The binder covers a mostly helical surface of a bacterial death-on-curing family type II toxin, where exposed hydrophobic side chains lie among charged and polar ones. All structures and binding outcomes here come from computational prediction, not from experiment.

Target sequence: MEVKFLDIARVKMIHEDSIAKNGGDFGIRDPGLLESAVLTPQQKFSGNYLHTNIYQMAAAYLFHLCKNHPFVDGNKRVAAMTAIIFLDVNGIETTATNEQLYELVIRVASETIEKSEIAAFFQEHSKPTT

Starting binder, an 82-residue minibinder: MISEEEVDEFFSSGPYGLKVLVILLAVHIIVEEGKDAEHGERLLEAAEAYLEKMREEGDPAYESLRRLFNRVRRELERMKRR

Structure prediction before any mutation:
Amino acid sequence: MEVKFLDIARVKMIHEDSIAKNGGDFGIRDPGLLESAVLTPQQKFSGNYLHTNIYQMAAAYLFHLCKNHPFVDGNKRVAAMTAIIFLDVNGIETTATNEQLYELVIRVASETIEKSEIAAFFQEHSKPTT
Amino acid sequence: MISEEEVDEFFSSGPYGLKVLVILLAVHIIVEEGKDAEHGERLLEAAEAYLEKMREEGDPAYESLRRLFNRVRRELERMKRR
Repeated sequence: MEVKFLDIARVKMIHEDSIAKNGGDFGIRDPGLLESAVLTPQQKFSGNYLHTNIYQMAAAYLFHLCKNHPFVDGNKRVAAMTAIIFLDVNGIETTATNEQLYELVIRVASETIEKSEIAAFFQEHSKPTT
Repeated sequence: MISEEEVDEFFSSGPYGLKVLVILLAVHIIVEEGKDAEHGERLLEAAEAYLEKMREEGDPAYESLRRLFNRVRRELERMKRR
């Protein structure tokens, strides 16, 4: 199965929708850091993805959008939404409770969790829909 | 690449619970920064509207999210009383 990725336009769309519906300030704080966070999950070396499975790719979206802080506001929201939408469109249903997801995102933001641990969380709390 | 239609479909049919979750993350940041409690209150109002829809629809995630909402609201109230 070929993996579908989010581009910068789709992540900006997710951010703008969240701000419009749920409040906060619009705007991109650092376009370069946004581009970096969005492109990292699909990054390749010598023709092979550096993130070797779908859960590692989802973890990369969450981690880098949180850590790079590319938007003025809503970076945690966008990071969580982007990772979940990525999994969903690729046929992966997230089974974690909302409390578990909330706590995961807080841990990512506080720099107390590694990217591989986020991937393990998604792998443990997901099921294929195909 | 993920299309605009695929994202729109997720937003249109996506779970209200995820919407509540992302709002509560924003309130958590306000509490940690110790400022703009009025913005935090407006966010909680939006989250509560989604929670009410979840309750009306019998969404099984309602009870756990209501507990999380109440916890975050208490944190904001403590911040206001400094």

Each design is compared with the parent sequence, the best so far, and its edits are carried forward only if it improves on that parent.

Q: Is I29D predicted to be better, worse or a tie?

A: Far better, and it becomes the parent sequence. Ile29, in binder helix 2, rests against target Lys76, whereas Asp29 forms a salt bridge with it. Binder Glu32 also pairs with Lys76, and Leu25 reaches target Arg77. This basic patch appears to suit a carboxylate.

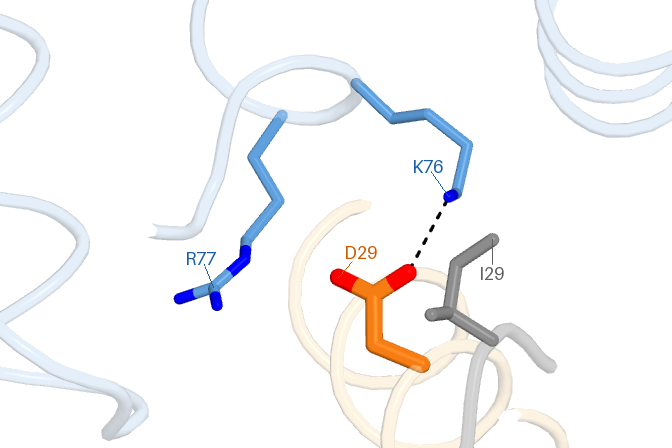
I29D with target Lys76 and Arg77; in all close-ups the old side chain is gray, the new one orange and the target's residues blue. These views use one predicted model apiece and draw its polar contacts as dashes; the text counts only contacts that most of the models share.

Q: Does F10L + D29Q enhance predicted binding?

A: No, it diminishes it. In binder helix 1, Phe10 touches target Met81, Ile84, Ile85 and Asp88, but the smaller leucine keeps only Ile85. Neutral Gln29 reduces the Lys76 salt bridge to a hydrogen bond. Either loss could be responsible.

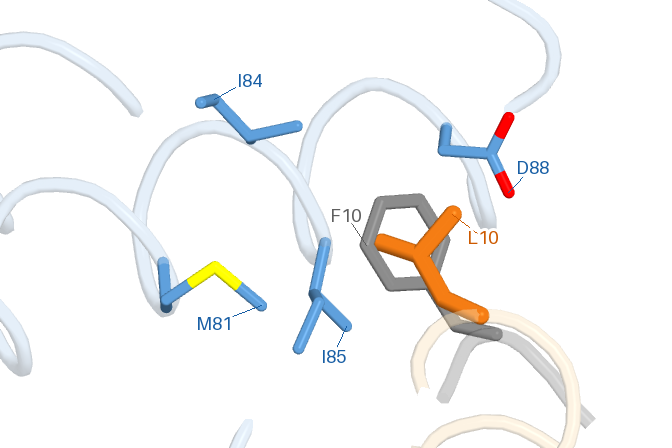
F10L with target Met81, Ile84, Ile85 and Asp88.

Q: A61E would impair predicted recognition of the target. True?

A: Not true; recognition improves, and the edit is kept. Ala61, in binder helix 4, only grazes target Asn98. Glutamate reaches further, lying against Thr97 and Asn98 and hydrogen bonding to both the backbone and side chain of Asn98, which probably explains the gain.

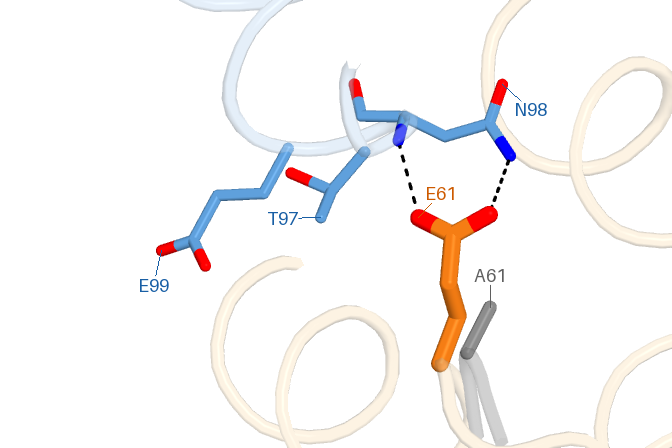
A61E with target Thr97, Asn98 and Glu99.

Q: Does M1A + L68I compromise recognition in the model?

A: Yes, it does. At the binder's N-terminus, alanine gives up most of methionine's contact with target Phe5, Leu6 and Asp7. Ile68, in helix 4, still meets target Glu99 and Tyr102, but binder His28 loses its hydrogen bond to Tyr102. Neither edit can be singled out.

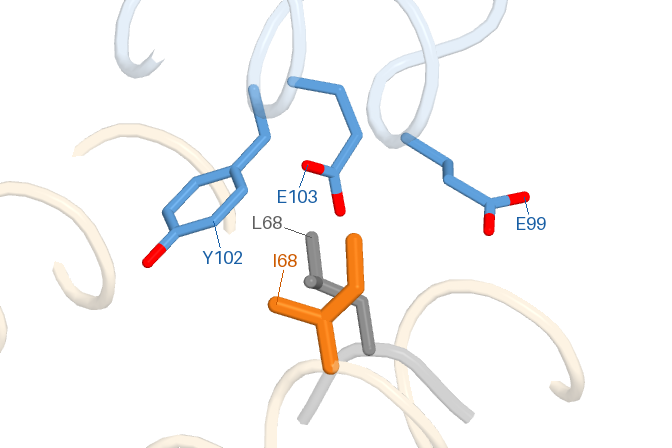
L68I with target Glu99, Tyr102 and Glu103.

Q: True or false: F11I + L18R is predicted to outperform the parent sequence.

A: True, and both edits are carried forward. In binder helix 1, Ile11 keeps phenylalanine's contacts with target Ile14 and Asp17 but loses Met81. In helix 2, Arg18 retains leucine's contact with Met81, adds Ile84 and hydrogen bonds to Asn98. Arginine's long stem and polar tip plausibly suit this mixed surface, though the credit belongs to the pair.

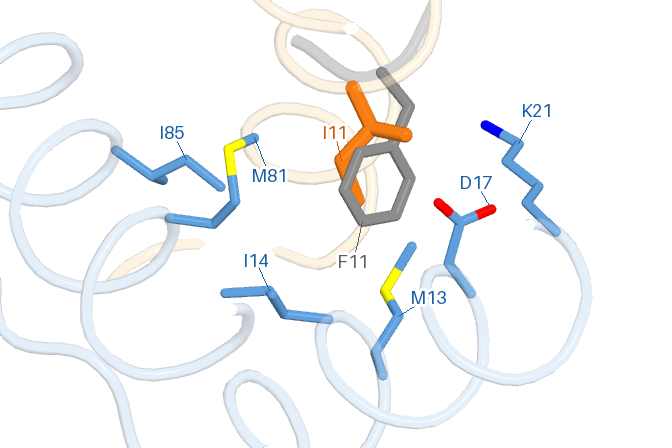
F11I with target Met13, Ile14, Asp17, Lys21, Met81 and Ile85.

Q: In which direction does L43A move predicted binding?

A: Neither way. Leu43, in binder helix 3, leans on target Asn22, while alanine makes no lasting contact. That touch seems dispensable.

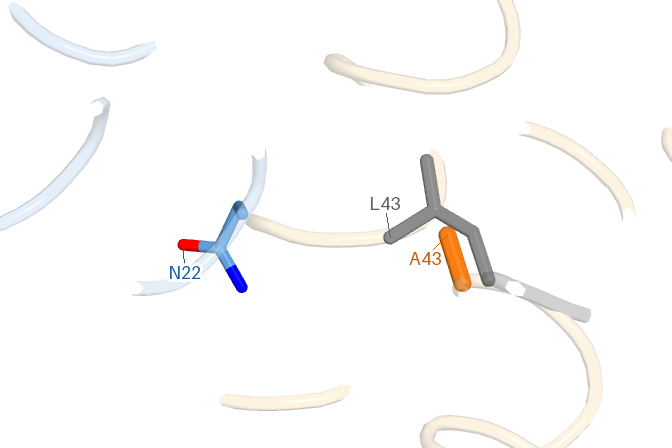
L43A with target Asn22.

Q: Better, worse or tie: what is the prediction for V7M?

A: A tie. In binder helix 1, methionine keeps valine's contacts with target Arg10, Met13, Ile14 and Ile85 and adds Leu6. However, binder Ile2 loses Lys4 and Phe5, including a backbone hydrogen bond, so gains and losses may cancel.

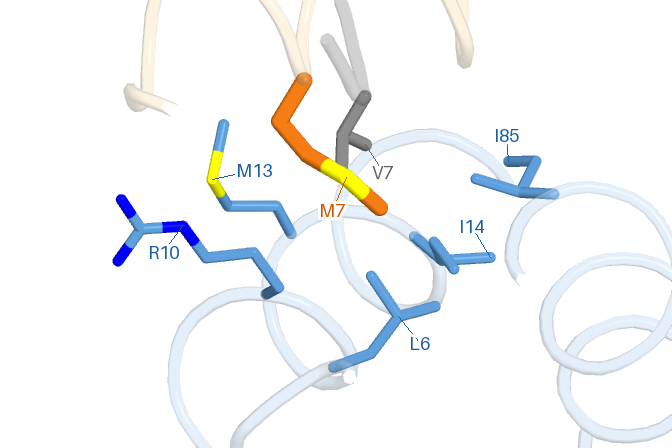
V7M with target Leu6, Arg10, Met13, Ile14 and Ile85.

Q: Is modelled binding enhanced by E33N?

A: No, it is essentially unaltered. Glu33, in binder helix 2, sits near the like charge of target Asp73. Asparagine removes that pairing and hardly reaches Asp73, suggesting that any repulsion costs little.

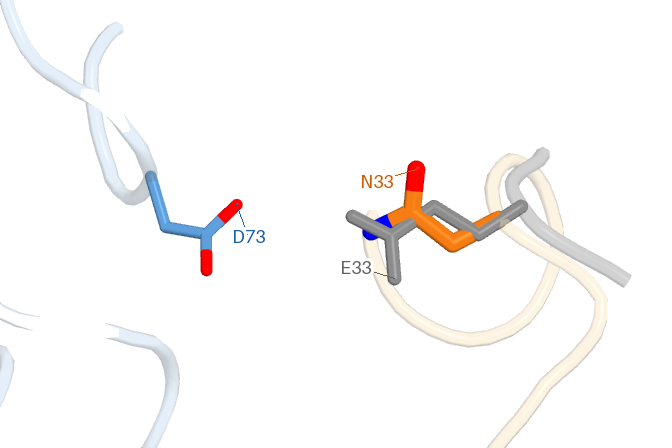
E33N with target Asp73.

Q: Is it true that E4A + E33K would impair predicted recognition?

A: Not true; it stays steady. Ala4, in binder helix 1, still touches target Met13 and adds Arg10, while Lys33 forms a salt bridge with target Asp73. The bridge brings no net benefit, perhaps because exposed charges are already well served by water.

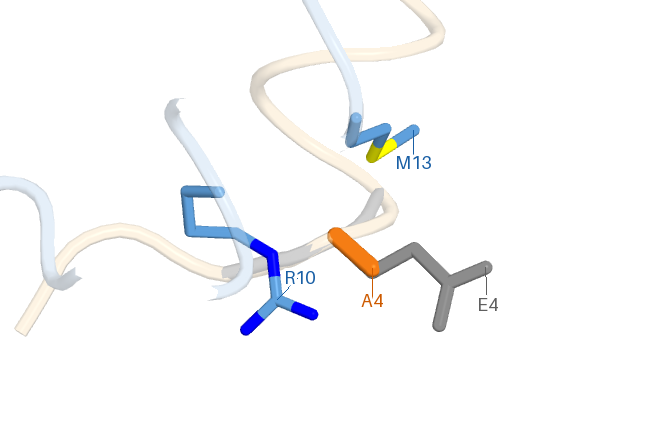
E4A with target Arg10 and Met13.

Q: Is predicted recognition compromised by F10R?

A: No, it is unaffected. The binder's new arginine gives up target Met81 and Ile84, keeps Ile85, reaches Val89 and forms a salt bridge with Asp88. Charge pairing may compensate for the lost aromatic packing, an option leucine lacks.

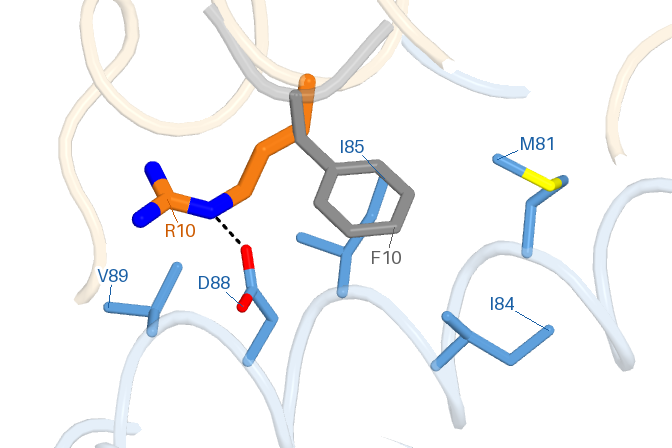
F10R with target Met81, Ile84, Ile85, Asp88 and Val89.

Q: True or false: the model has E61L outperforming the parent sequence.

A: False, it underperforms. Binder Leu61 still touches target Thr97 but cannot make glutamate's hydrogen bonds to Asn98. As both alanine and leucine fare worse than glutamate, polar bonding seems to matter more here than bulk.

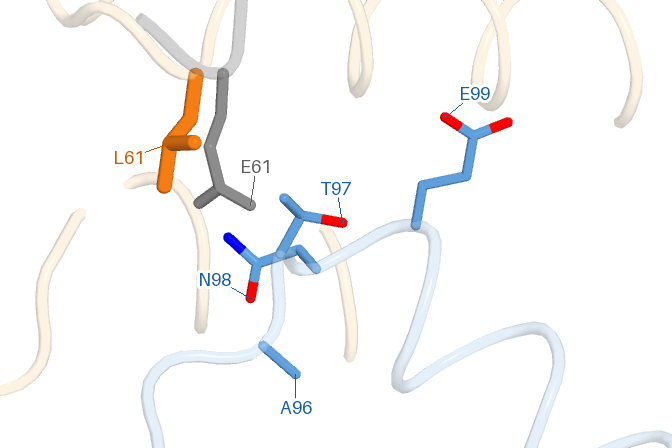
E61L with target Ala96, Thr97, Asn98 and Glu99.

Q: Which way does H39Y shift predicted binding?

A: There is no clear shift. His39, in binder helix 3, touches target Gly23. Tyrosine adds contact with Asn22 and a hydrogen bond to the Gly23 backbone, but these bring no evident reward.

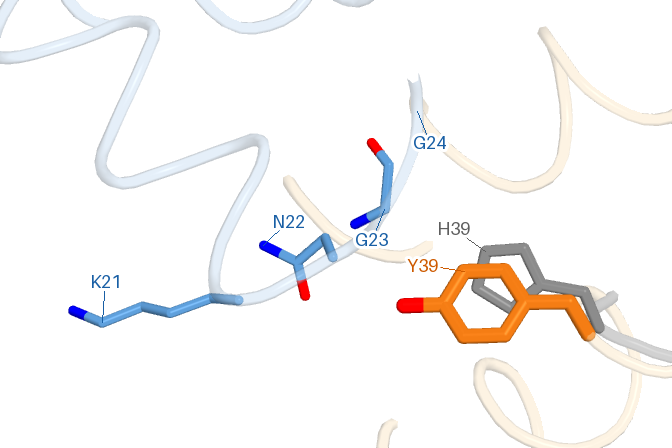
H39Y with target Lys21, Asn22, Gly23 and Gly24.

Q: Should the prediction for G17A + E32D be tagged better, worse or tie?

A: Tie. Both edits are conservative changes in binder helix 2. Ala17, like glycine, merely brushes target Asn98, and the shorter Asp32 preserves the salt bridge with target Lys76.

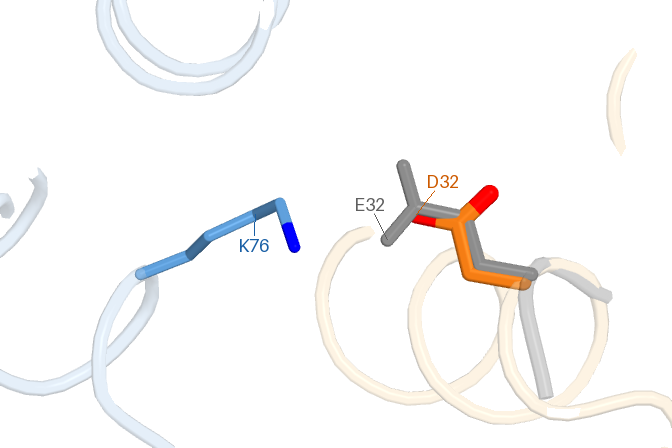
E32D with target Lys76.

Q: Is E32G expected to enhance binding?

A: No, predicted binding is about the same. Glycine removes the salt bridge from binder position 32 to target Lys76. Binder Asp29 remains and is probably the more important partner.

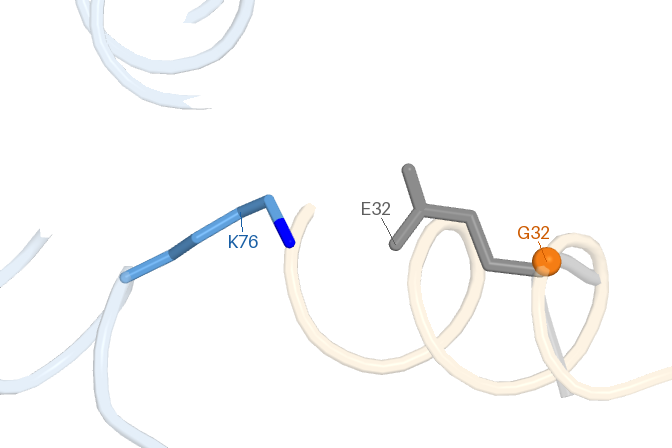
E32G with target Lys76.

Q: G17D + E32W would impair modelled recognition. True?

A: True, and severely. Binder Asp17 gains a hydrogen bond to target Asn98, while Trp32 loses the Lys76 bridge. Binder Val7, Ile11 and Arg18 also lose contact with target Ile85, Ile14 and Ile84, respectively. Since E32G is tolerated, the missing bridge is an unlikely sole cause. Either larger side chain may disturb the fit, but the contacts do not settle which.

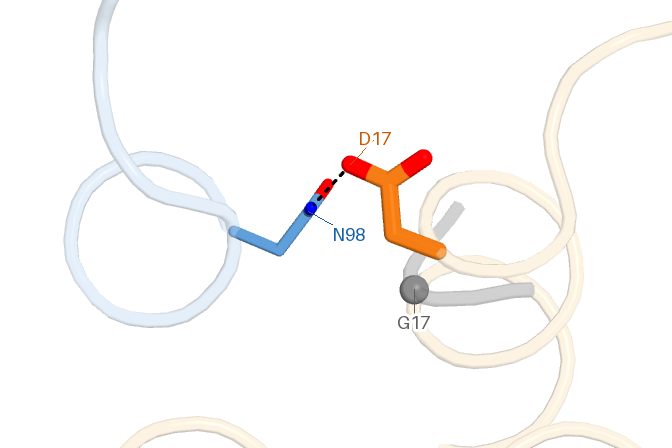
G17D with target Asn98.

Q: Does L21F compromise predicted recognition?

A: No, it holds level. In binder helix 2, phenylalanine keeps leucine's contacts with target Asn98, Leu101 and Tyr102 and adds Ala80. Binder Asp29 gains a bridge to target Arg77, while Ile11 and Leu68 each lose a contact. The site seems to accept a ring without preferring one.

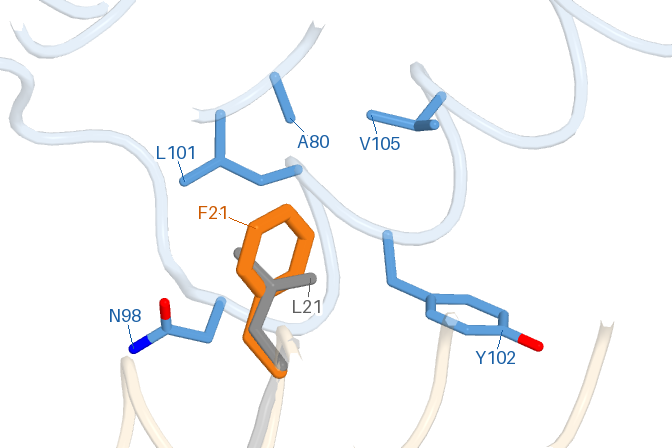
L21F with target Ala80, Asn98, Leu101, Tyr102 and Val105.

Q: True or false: I23L would beat the parent sequence in predicted binding.

A: False, the two tie. Leucine at this binder helix 2 position meets target Asn22 more fully than isoleucine does, but a nonpolar touch on an amide probably offers little.

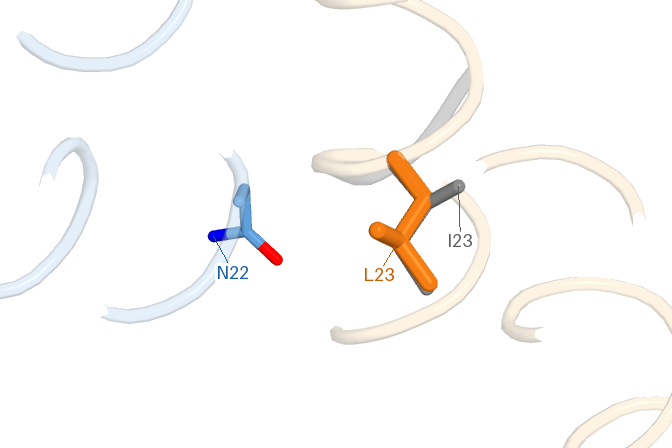
I23L with target Asn22.

Q: For V7W + H39T, what is the direction of any predicted change in binding?

A: Downward. Binder Trp7 touches the same target residues as valine, Thr39 loses target Gly23, and binder Ile2 loses Lys4 and Phe5. V7M sheds those Ile2 contacts too and still ties, so tryptophan's bulk or the loss at position 39 may contribute.

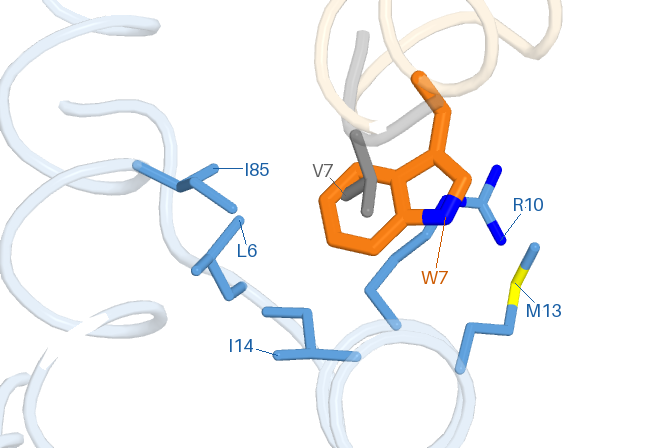
V7W with target Leu6, Arg10, Met13, Ile14 and Ile85.

Q: Does I2Y + H28Q come out better, worse or tied in the prediction?

A: Worse. In the binder's N-terminal loop, Tyr2 hydrogen bonds to the backbone of target Phe5 and Asp7, but gives up isoleucine's backbone-to-backbone bond with Phe5 and its contacts with Lys4 and Phe86. Binder Glu6 also loses its Lys4 salt bridge. In helix 2, Gln28 keeps the hydrogen bond to target Tyr102 but loses Lys76. The rearranged N-terminus is a plausible cause, though neither edit is tested alone.

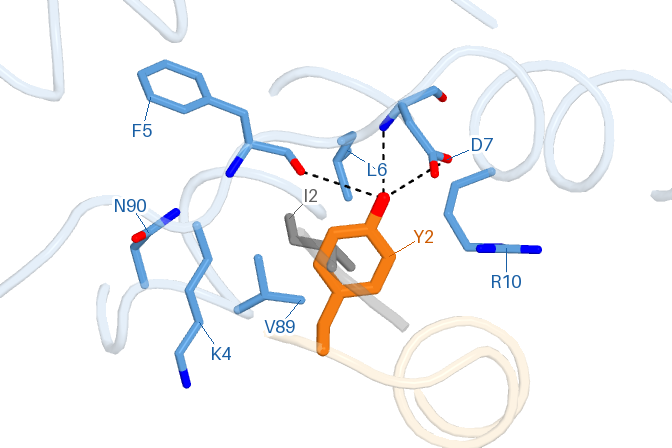
I2Y with target Lys4, Phe5, Leu6, Asp7, Arg10, Val89 and Asn90.

The best design overall carries F11I + L18R + I29D + A61E. It is predicted to bind far better than the starting binder, and its interface is modelled with confidence.

Final sequence: MISEEEVDEFISSGPYGRKVLVILLAVHDIVEEGKDAEHGERLLEAAEAYLEKMREEGDPEYESLRRLFNRVRRELERMKRR

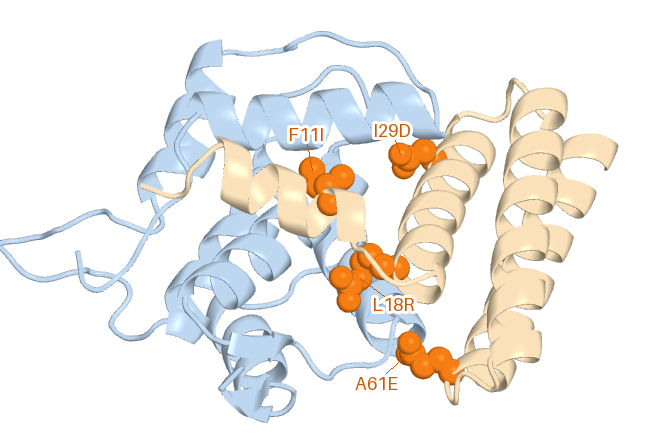
The final complex, with the target pale blue, the binder pale orange and side chains that differ from the start as orange spheres.

The predictions most clearly favor two carboxylates on the binder: aspartate at 29 to pair with target Lys76, and glutamate at 61 to hydrogen bond with target Asn98. They also favor Ile11 and Arg18 together, the arginine reaching from target Met81 and Ile84 to Asn98.

The rest of the modelled interface is largely hydrophobic. Binder Met1 and Ile2 lie along the target's N-terminal loop, Val7 and Phe10 cover the patch around target Ile14 and Ile85, and Leu21, Leu24, Leu25 and Leu68 surround target Tyr102, which binder His28 hydrogen bonds. Methionine at 7, arginine at 10 and phenylalanine at 21 are tolerated, while contacts added or removed at 23, 32, 33, 39 and 43 can leave predicted binding unchanged.

The predictions disfavor nonpolar residues at binder positions 29 and 61, and above all the combination G17D + E32W. Shrinking Met1 or Phe10, or placing a bulky aromatic at 2 or 7, also warrants caution, although each of those setbacks comes with a second edit.